Side-chain edits on a nanobody facing the strands of a leucine-rich repeat protein

The target is leucine-rich repeat-containing protein 20 from Parachela, and the chemical problem it poses is one of mixed character. On its strands, I96, V119 and L121 offer a nonpolar patch, with M51 nearby. Around them stand charges of both signs: the acids D25 and E53, and the bases R95 and K143. A binder must cover the greasy surface without leaving those charges unanswered. All structures and binding effects described here are computed, and none has been measured.

The target sequence is: MAAAGVAVTRVVRRCHEGQRSQNLDLSACTLKSFPDAVYFLLRNTRLLSCMLEQNQITKIPPKFFFNFNALTVLNLRSNRLTSLPDEVSRIGDLRILDISANRFTDFPHVVIHMPKIQVVLAQENEITEVDTADLKSASRSLKQINLQKNPLSRQTHFQLERLTNERALTFDVSCSPYIENFADVD

The binder is a nanobody, which meets its target through three loops, CDR1, CDR2 and CDR3. The starting sequence is: QVQLVESGGGLVQAGGSLRLSCAASGFTSDFYEDAWYRQAPGKEREWVAAIWSGGGNKRYADSVKGRFTISRDNAKNTVYLQMNSLKPEDTAVYYCNVEVLSLRPPSGNYWGQGTQVTVSA

Backbone model:
């Protein structure tokens, strides 16, 4: 039960702090979903960062991206996400996205085409394939993608290492024991 | 607090070489871009070169491509600018810059004090 009175009070306090700083920290708040009250509490705040790591969130509603479209940093690490809605691209100034330690099986390719994106952290997911041809047309702002600790296919792993060697874009690709256990999967 | 200390400037004849260094301390993010800028007397500061913290995405102003090389030694937290085939028009004060991106704000934009490079004809 995530709706306890202590949990609500914490969210309100964090939103008040976010009003002052333009940085909303809702990390480790035992959230199962993004609280609707946040939209009202921060309706007059141009939020620049949002930290949602270490919760139990399963999806981010499209409304989030319409309301908080000035974000430069979005941290969704350590949740239960399987996807992001295409509306994530509404955040035109987004520079860092952290979706690591979630349950993604597909890389959210919409993100690499966002105009100011620089860093995408996607380590510790369940991604098996990445469209490497699409990565060649990624936004010129993109500097780094972390895909460590994903069960990438051998072909995808090889193609990503090749792209890293071309030096246009840095990929952190896993060679961990987890990937070695997955080495026979094509 | 972030500190950037440039070194390696000096006087050199046209066609010569210099290597600038910028030692950085006081920030903890893994996501940053190092850059060199320069400013000649009476001119605006102009961007020269940049390198991403992961060691990739090296970029150069057109006026220095093929002559200057930016590199980074992560163990020393130091960025370098190797300047070859120097020309009198390269004469300027060179500034180190670091733009830090942080998952837990604030991000920051930091500058060194500058080091003079003078290229004689």
């Amino acid at each position: 039960m995530a709706a306890a009175g202590v949990a609500v009070t914490r969210v309100v306090r964090r939103c008040h702090e976010g009003q002052r700083s333009q940085n909303l920290d809702l990390s480790a708040c035992t959230l199962k979903s993004f609280p609707d009250a946040v939209y009202f509490l921060l309706r007059n705040t141009r939020l620049l960062s949002c930290m949602l790591e270490q919760n139990q969130i399963t999806k981010i509603p499209p409304k989030f991206f319409f309301n908080f479209n000035a974000l430069t940093v979005l941290n969704l690490r350590s949740n239960r996400l399987t996807s992001l809605p295409d509306e994530v691209s509404r955040i035109g100034d987004l520079r860092i996205l952290d979706i690591s330690a979630n349950r993604f099986t597909d890389f959210p390719h919409v993100v690499i085409h966002m105009p100011k994106i620089q860093v995408v952290l996607a380590q510790e997911n369940e991604i098996t394939e990445v469209d490497t041809a699409d990565l060649k047309s990624a936004s010129r702002s993109l500097k780094q993608i972390n895909l460590q600790k994903n069960p990438l296919s051998r072909q995808t792993h090889f193609q990503l290492e090749r792209l890293t060697n071309e030096r246009a874009l840095t990929f952190d690709v896993s060679c961990s024991p987890y990937i070695e256990n997955f080495a026979d999967v094509d | 607090q972030v500190q950037l200390v440039e070194s390696g400037g000096g006087l050199v004849q046209a066609g010569g070489s210099l290597r600038l260094s910028c030692a950085a301390s006081g920030f903890t993010s893994d996501f940053y871009e190092d850059a060199w800028y320069r400013q000649a007397p009476g001119k605006e500061r102009e961007w020269v070169a940049a390198i991403w913290s992961g060691g990739g995405n090296k970029r150069y102003a057109d006026s220095v491509k093929g002559r200057f090389t930016i590199s980074r030694d992560n163990a020393k937290n130091t960025v370098y600018l190797q300047m070859n085939s120097l020309k009198p028009e390269d004469t300027a004060v060179y500034y180190c810059n670091v733009e830090v991106l942080s998952l837990r704000p604030p991000s920051g934009n930091y500058w060194g004090q500058g080091t003079q490079v003078t290229v004689s004809a």

Numbering is sequential along each chain. In the starting model, F31 in CDR1 covers I96, V119 and L121 of the target, while W52 in CDR2 lies against V119 and K143 and hydrogen-bonds to Q144. In CDR3, E99 pairs with R95, R104 pairs with D25 and E53 and rests on M51, L101 meets Q118, L103 meets I96, and P105 sits against N23, S49 and M51. This design is the first baseline. Edits enter the baseline only when the variant is predicted to improve on it; otherwise they are dropped.

The variant L101S/P105V changes two CDR3 residues. Once both edits are in the sequence, affinity is predicted to be lower. S101 hydrogen-bonds to the target's R95 and touches I96 but gives up Q118, and V105 keeps no lasting contact where P105 had met N23, S49 and M51. The loss of nonpolar contact around position 105 probably contributes, though the edits are not separated.

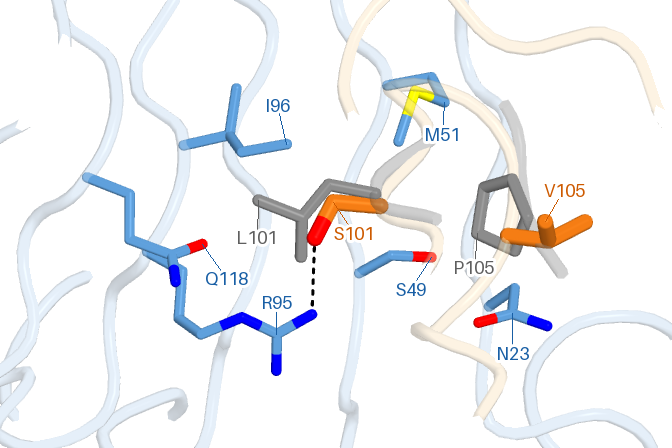
The L101S/P105V variant, with the old side chains in gray, the new ones in orange and target residues including N23, S49, M51 and Q118 in blue. The close-ups each come from a single predicted structure, whose polar contacts are dashed; the discussion ignores those that don't recur across predictions.

N57L/S102T pairs a CDR2 edit with a CDR3 edit. One would expect this variant, compared with the baseline, to bind the target about as tightly. N57 only grazes the target's K143, R167 and A168, whereas L57 lies against F171 and D172. T102 stays as marginal as S102, near V73. Leucine suits F171 but can do little for the charge of D172, which may be why the new contact brings no predicted benefit.

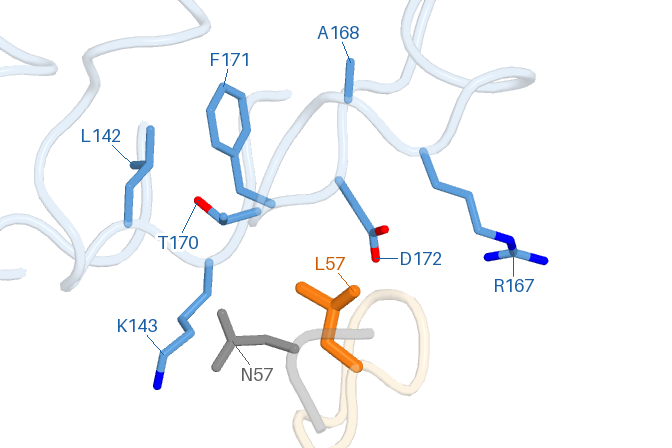
N57L in CDR2, shown with target residues including K143, F171 and D172.

F31V/P105N alters CDR1 and CDR3. In comparison to the baseline, the binder carrying these edits shows a large predicted loss of affinity. F31 had covered I96, V119 and L121, and P105 had met N23, S49 and M51; with V31 and N105 the model no longer places the binder reliably. Valine offers less nonpolar surface than phenylalanine, a likely part of the cause.

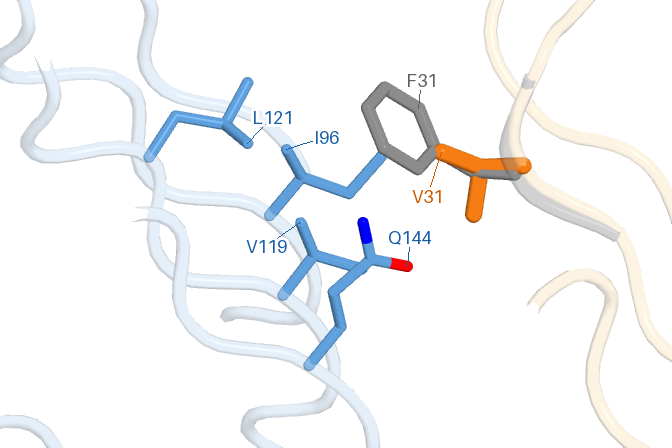
F31V laid onto the earlier design's pose, beside target residues I96, V119, L121 and Q144.

E99A/L101F falls entirely within CDR3. Once these edits are in the sequence, affinity is predicted to be much lower. F101 retains Q118 and adds R95, but A99 has no steady contact in place of the salt bridge from E99 to R95. Alanine carries no charge to answer the target's arginine, which plausibly outweighs the added aromatic contact.

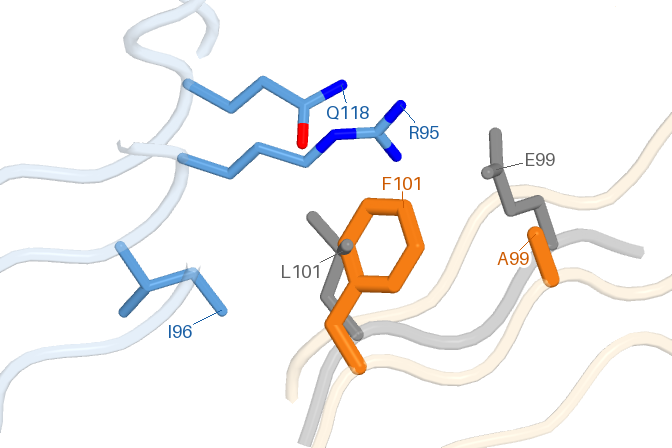
E99A and L101F, with target residues R95, I96 and Q118.

W52I/P105L joins CDR2 and CDR3 edits. One would expect this variant, compared with the baseline, to bind the target far more weakly. The contacts of W52 with V119, K143 and Q144, and those of P105 with N23, S49 and M51, cannot be replaced with any confidence, because the predicted pose is unreliable. Isoleucine lacks both the aromatic surface of tryptophan and its ability to hydrogen-bond, a probable handicap here.

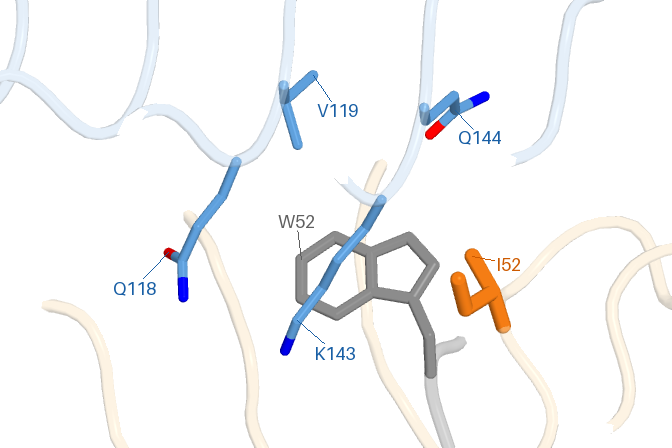
W52I in CDR2, with target residues Q118, V119, K143 and Q144.

S102R/L103I changes neighbors in CDR3. In comparison to the baseline, the binder carrying them shows essentially no predicted change in affinity. R102 makes only glancing contact with V73 and I96, little more than S102 did with V73. I103 exchanges I96 for N75 and L121. Leucine and isoleucine are similar in size and polarity, which may explain the tolerance.

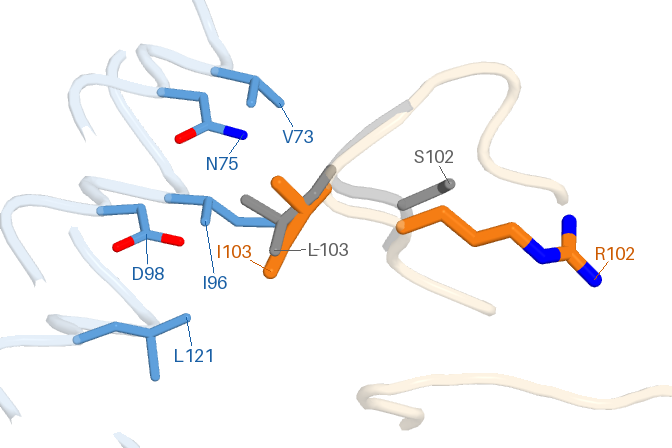
S102R and L103I, near target residues V73, N75, I96, D98 and L121.

L101V/R104N also stays in CDR3. Once these edits are in the sequence, affinity is predicted to be lower. V101 trades Q118 for R95 and I96, while N104 merely grazes M51 and loses the salt bridges R104 made to D25 and E53. P105 also lets go of S49 and M51. Asparagine is polar but uncharged, so the target's two acids probably go unpaired.

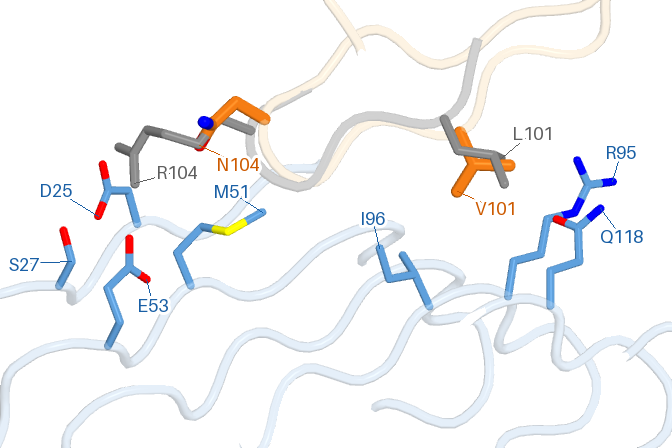
L101V and R104N, with target residues including D25, M51, E53 and Q118.

In L101S/P105L, two CDR3 positions change. One would expect this variant, compared with the baseline, to bind the target more weakly. S101 keeps Q118 through a hydrogen bond and reaches I96, yet L105 only skims V73 and abandons the three residues P105 had met. P106 gains L48. The new contacts apparently do not compensate, perhaps because serine offers less nonpolar surface than leucine.

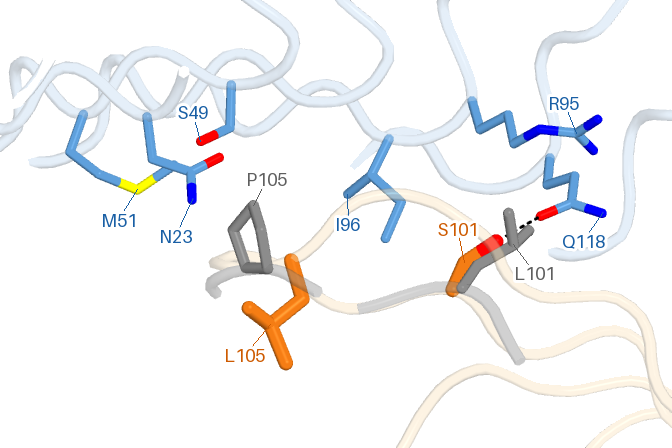
L101S and P105L, shown with target residues including N23, S49, M51, I96 and Q118.

F31H/W52Q replaces an aromatic residue in CDR1 and another in CDR2. In comparison to the baseline, the binder carrying these edits shows a large predicted loss of affinity. F31 had covered I96, V119 and L121, and W52 had served V119, K143 and Q144; the variant yields no dependable pose. Histidine and glutamine are both more polar than the residues they replace, a poor match for the nonpolar patch.

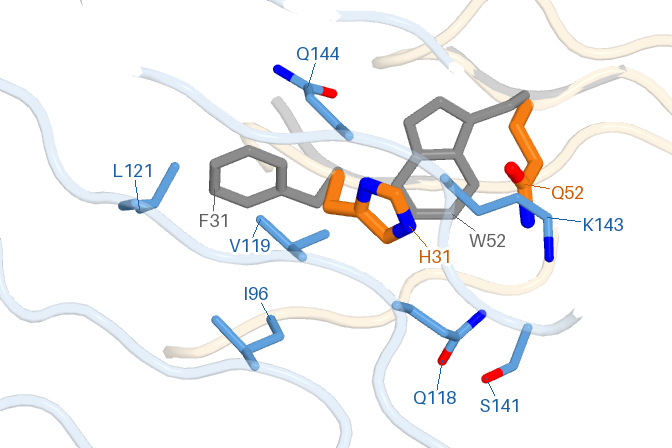
F31H and W52Q laid onto the earlier design's pose, with target residues including I96, V119, L121, K143 and Q144.

N57L/P105R combines the CDR2 leucine with a new charge in CDR3. Once both edits are in the sequence, affinity is predicted to be higher, and they enter the baseline. L57 lies against K143 and F171, where N57 had barely reached the target. R105 makes only light contact with N23, S49 and V73. Elsewhere, the R59 side chain hydrogen-bonds to the backbone of T170, E99 to Q118, and the backbone of R104 to S49. Leucine's nonpolar match to F171 probably helps, but N57L brought no gain alongside S102T, and the contacts do not settle what R105 adds.

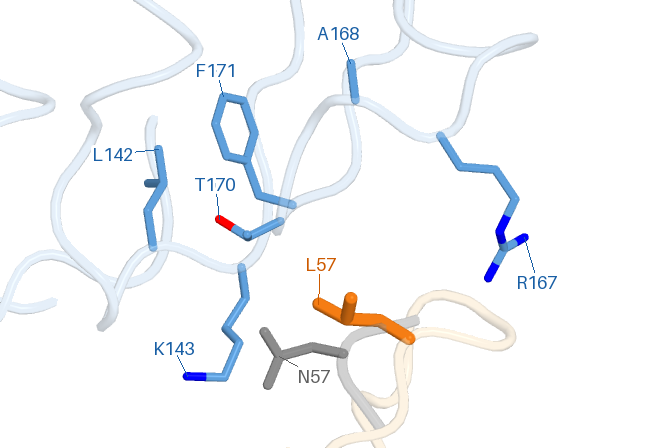
N57L in the N57L/P105R variant, with target residues including K143, T170 and F171.

L101F/R105N edits CDR3 in the new baseline. One would expect this variant, compared with the baseline, to bind the target far more weakly. F101 keeps Q118 and adds R95 and I96, and N105 still grazes N23 and V73 but not S49. Meanwhile F31 loses I96, R59 loses the T170 backbone, and E99 loses Q118. The larger phenylalanine may disturb its surroundings, although R105N could share the blame.

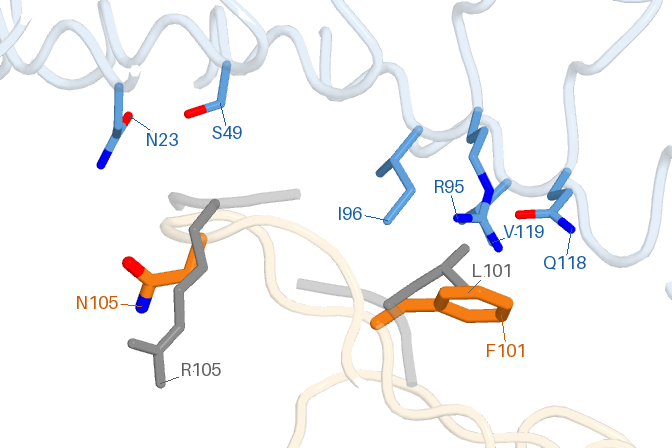
L101F and R105N, with target residues including N23, S49, R95, I96 and Q118.

F31I/R104G touches CDR1 and CDR3. In comparison to the baseline, the binder carrying these edits shows a large predicted loss of affinity. F31 had covered I96, V119, L121 and Q144, and R104 had paired with D25 and E53, rested on M51 and bonded to S49 through its backbone. No trustworthy pose remains. Glycine has no side chain with which to answer the acids, a likely contributor.

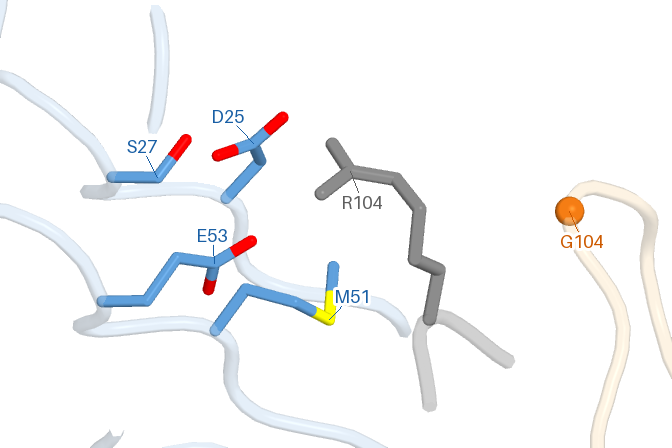
R104G laid onto the earlier design's pose, beside target residues D25, S27, M51 and E53.

E33Y/L103I edits CDR1 and CDR3. Once these edits are in the sequence, affinity is predicted to be much lower. Y33 still touches K143 but loses the salt bridge of E33, and I103 swaps side-chain contacts with I96, D98 and L121 for a backbone hydrogen bond to N75. L101 gains I96 and P106 gains S49, while F31 loses I96 and Q144 and L57 loses K143. Loss of the negative charge facing K143 is a plausible cause, since L103I was tolerated beside S102R, albeit in an earlier baseline.

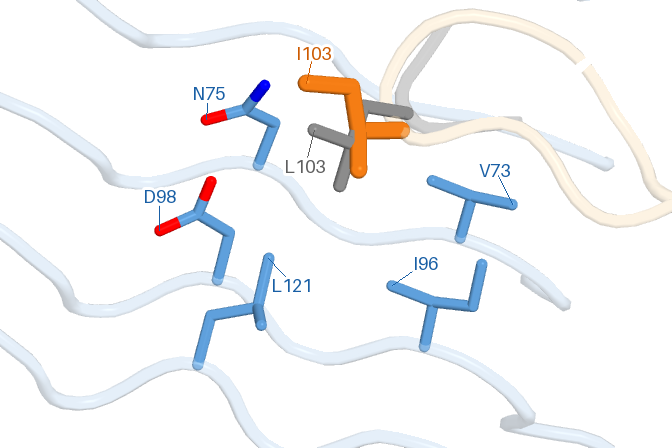
L103I in CDR3, with target residues V73, N75, I96, D98 and L121.

D34T/S107P sets a CDR1 edit beside one in CDR3. One would expect this variant, compared with the baseline, to bind the target more tightly, and both edits are carried forward. Position 34 has no steady target contact before or after. S107 only grazes R95, whereas P107 lies against T72 and R95. Proline's larger nonpolar surface may account for the gain, though the effect of D34T is not isolated.

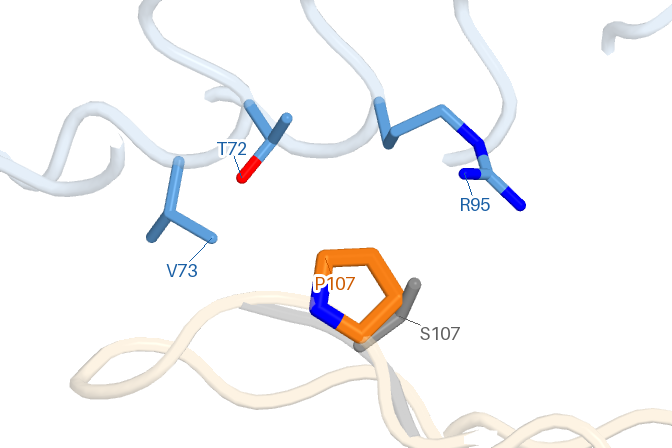
S107P in CDR3, near target residues T72, V73 and R95.

F31V/L103F returns to CDR1 and CDR3. In comparison to the baseline, the binder carrying these edits shows a large predicted loss of affinity. F31 had covered I96, V119, L121 and Q144, and L103 had met I96, D98 and L121; neither replacement settles into a confident position. The smaller V31 probably leaves nonpolar surface uncovered, and the larger F103 does not make up for it.

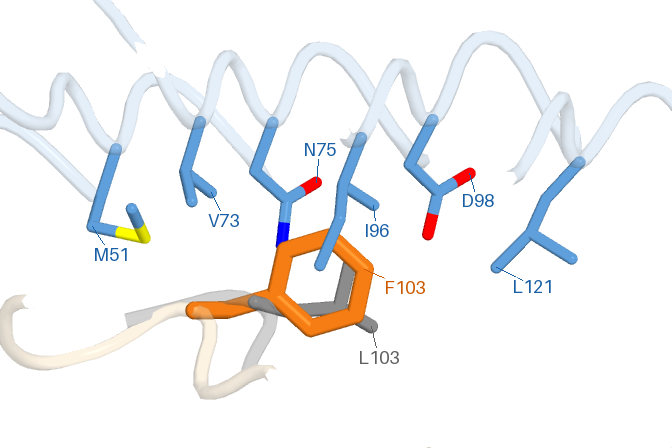
L103F in CDR3, with target residues including M51, N75, I96, D98 and L121.

L101F/P107W adds two bulky aromatics to CDR3. Once they are in the sequence, affinity is predicted to be much lower. F101 gains R95 and I96 while keeping Q118, and W107 holds R95 but drops T72. In exchange, F31 loses I96, E99 its hydrogen bond to Q118, and L103 its contact with L121. The added bulk may displace neighboring residues.

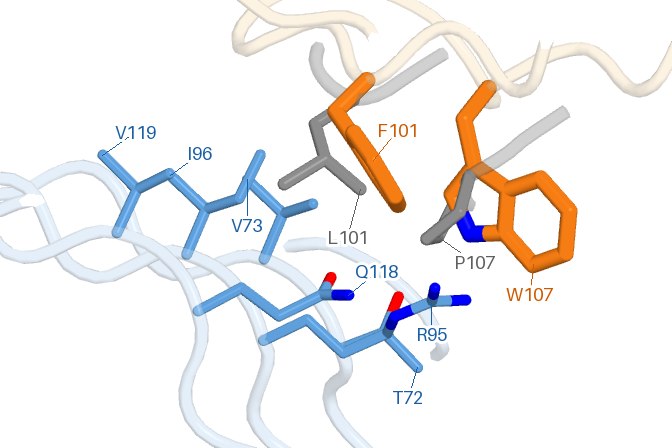
L101F and P107W, with target residues including T72, R95, I96 and Q118.

F31W/R59N edits CDR1 and CDR2. One would expect this variant, compared with the baseline, to bind the target more weakly. W31 keeps V119 and L121 but loses I96 and Q144, and L103 also leaves I96, while P106 gains N23. N59 removes a positive charge lying close to K143, which should ease repulsion, yet no net benefit is predicted. Tryptophan's greater size may suit this spot less well than phenylalanine.

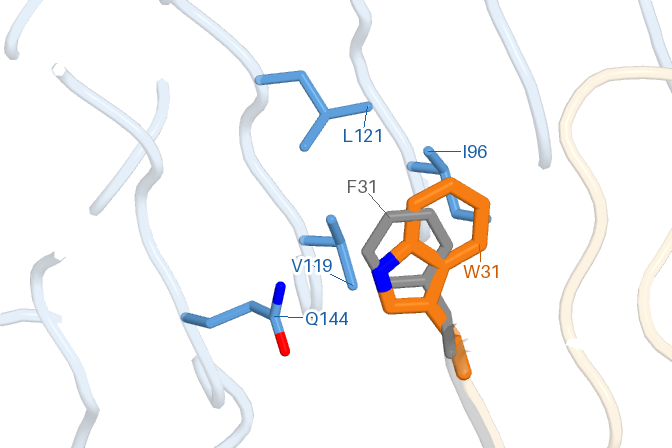
F31W in CDR1, with target residues I96, V119, L121 and Q144.

W52L/R104L puts leucine into both CDR2 and CDR3. In comparison to the baseline, the binder carrying these edits shows a large predicted loss of affinity. W52 had met V119, K143 and Q144, and R104 had paired with D25 and E53 and rested on M51; the variant has no reliable pose. Leucine cannot pair with the two acids, which probably matters at position 104.

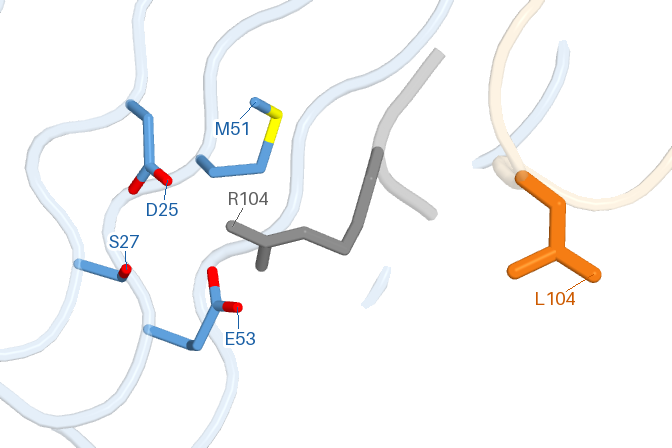
R104L laid onto the earlier design's pose, beside target residues D25, S27, M51 and E53.

The best design overall is therefore the baseline that carries N57L, P105R, D34T and S107P, with a predicted affinity far above that of the start. Its sequence is: QVQLVESGGGLVQAGGSLRLSCAASGFTSDFYETAWYRQAPGKEREWVAAIWSGGGLKRYADSVKGRFTISRDNAKNTVYLQMNSLKPEDTAVYYCNVEVLSLRRPPGNYWGQGTQVTVSA

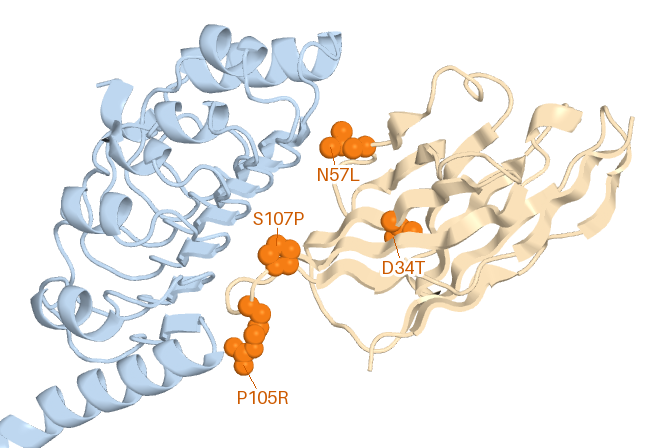
The whole final complex, with the target in pale blue, the binder in pale orange and the side chains that differ from the start as orange spheres.

Taken together, the predictions favor a binder that matches each part of this mixed surface in kind. Position 31 wants phenylalanine against I96, V119 and L121: valine, isoleucine, histidine and tryptophan all accompany losses. Position 52 wants tryptophan against V119, K143 and Q144, since isoleucine, glutamine and leucine all fare much worse. At position 104, arginine answers D25 and E53, and asparagine, glycine and leucine do not. Negative charge at positions 99 and 33 appears to serve R95 and K143 respectively, each on the evidence of a single paired trial.

Other positions call for moderate size or remain less certain. Leucine at 101 is favored over serine, valine and phenylalanine, the last failing even when it gains contacts. Position 103 accepts isoleucine in one setting but not another, and phenylalanine there accompanies a large loss. Leucine at 57 and proline at 107 add useful nonpolar contact in the better designs, while arginine at 105 is favored only in company with L57. Because every variant joins two edits, these remain tendencies rather than isolated effects. What to avoid is clearer: shrinking or polarizing the aromatics over the nonpolar patch, removing charges that face opposite charges, and adding bulk to CDR3 merely to gain contacts.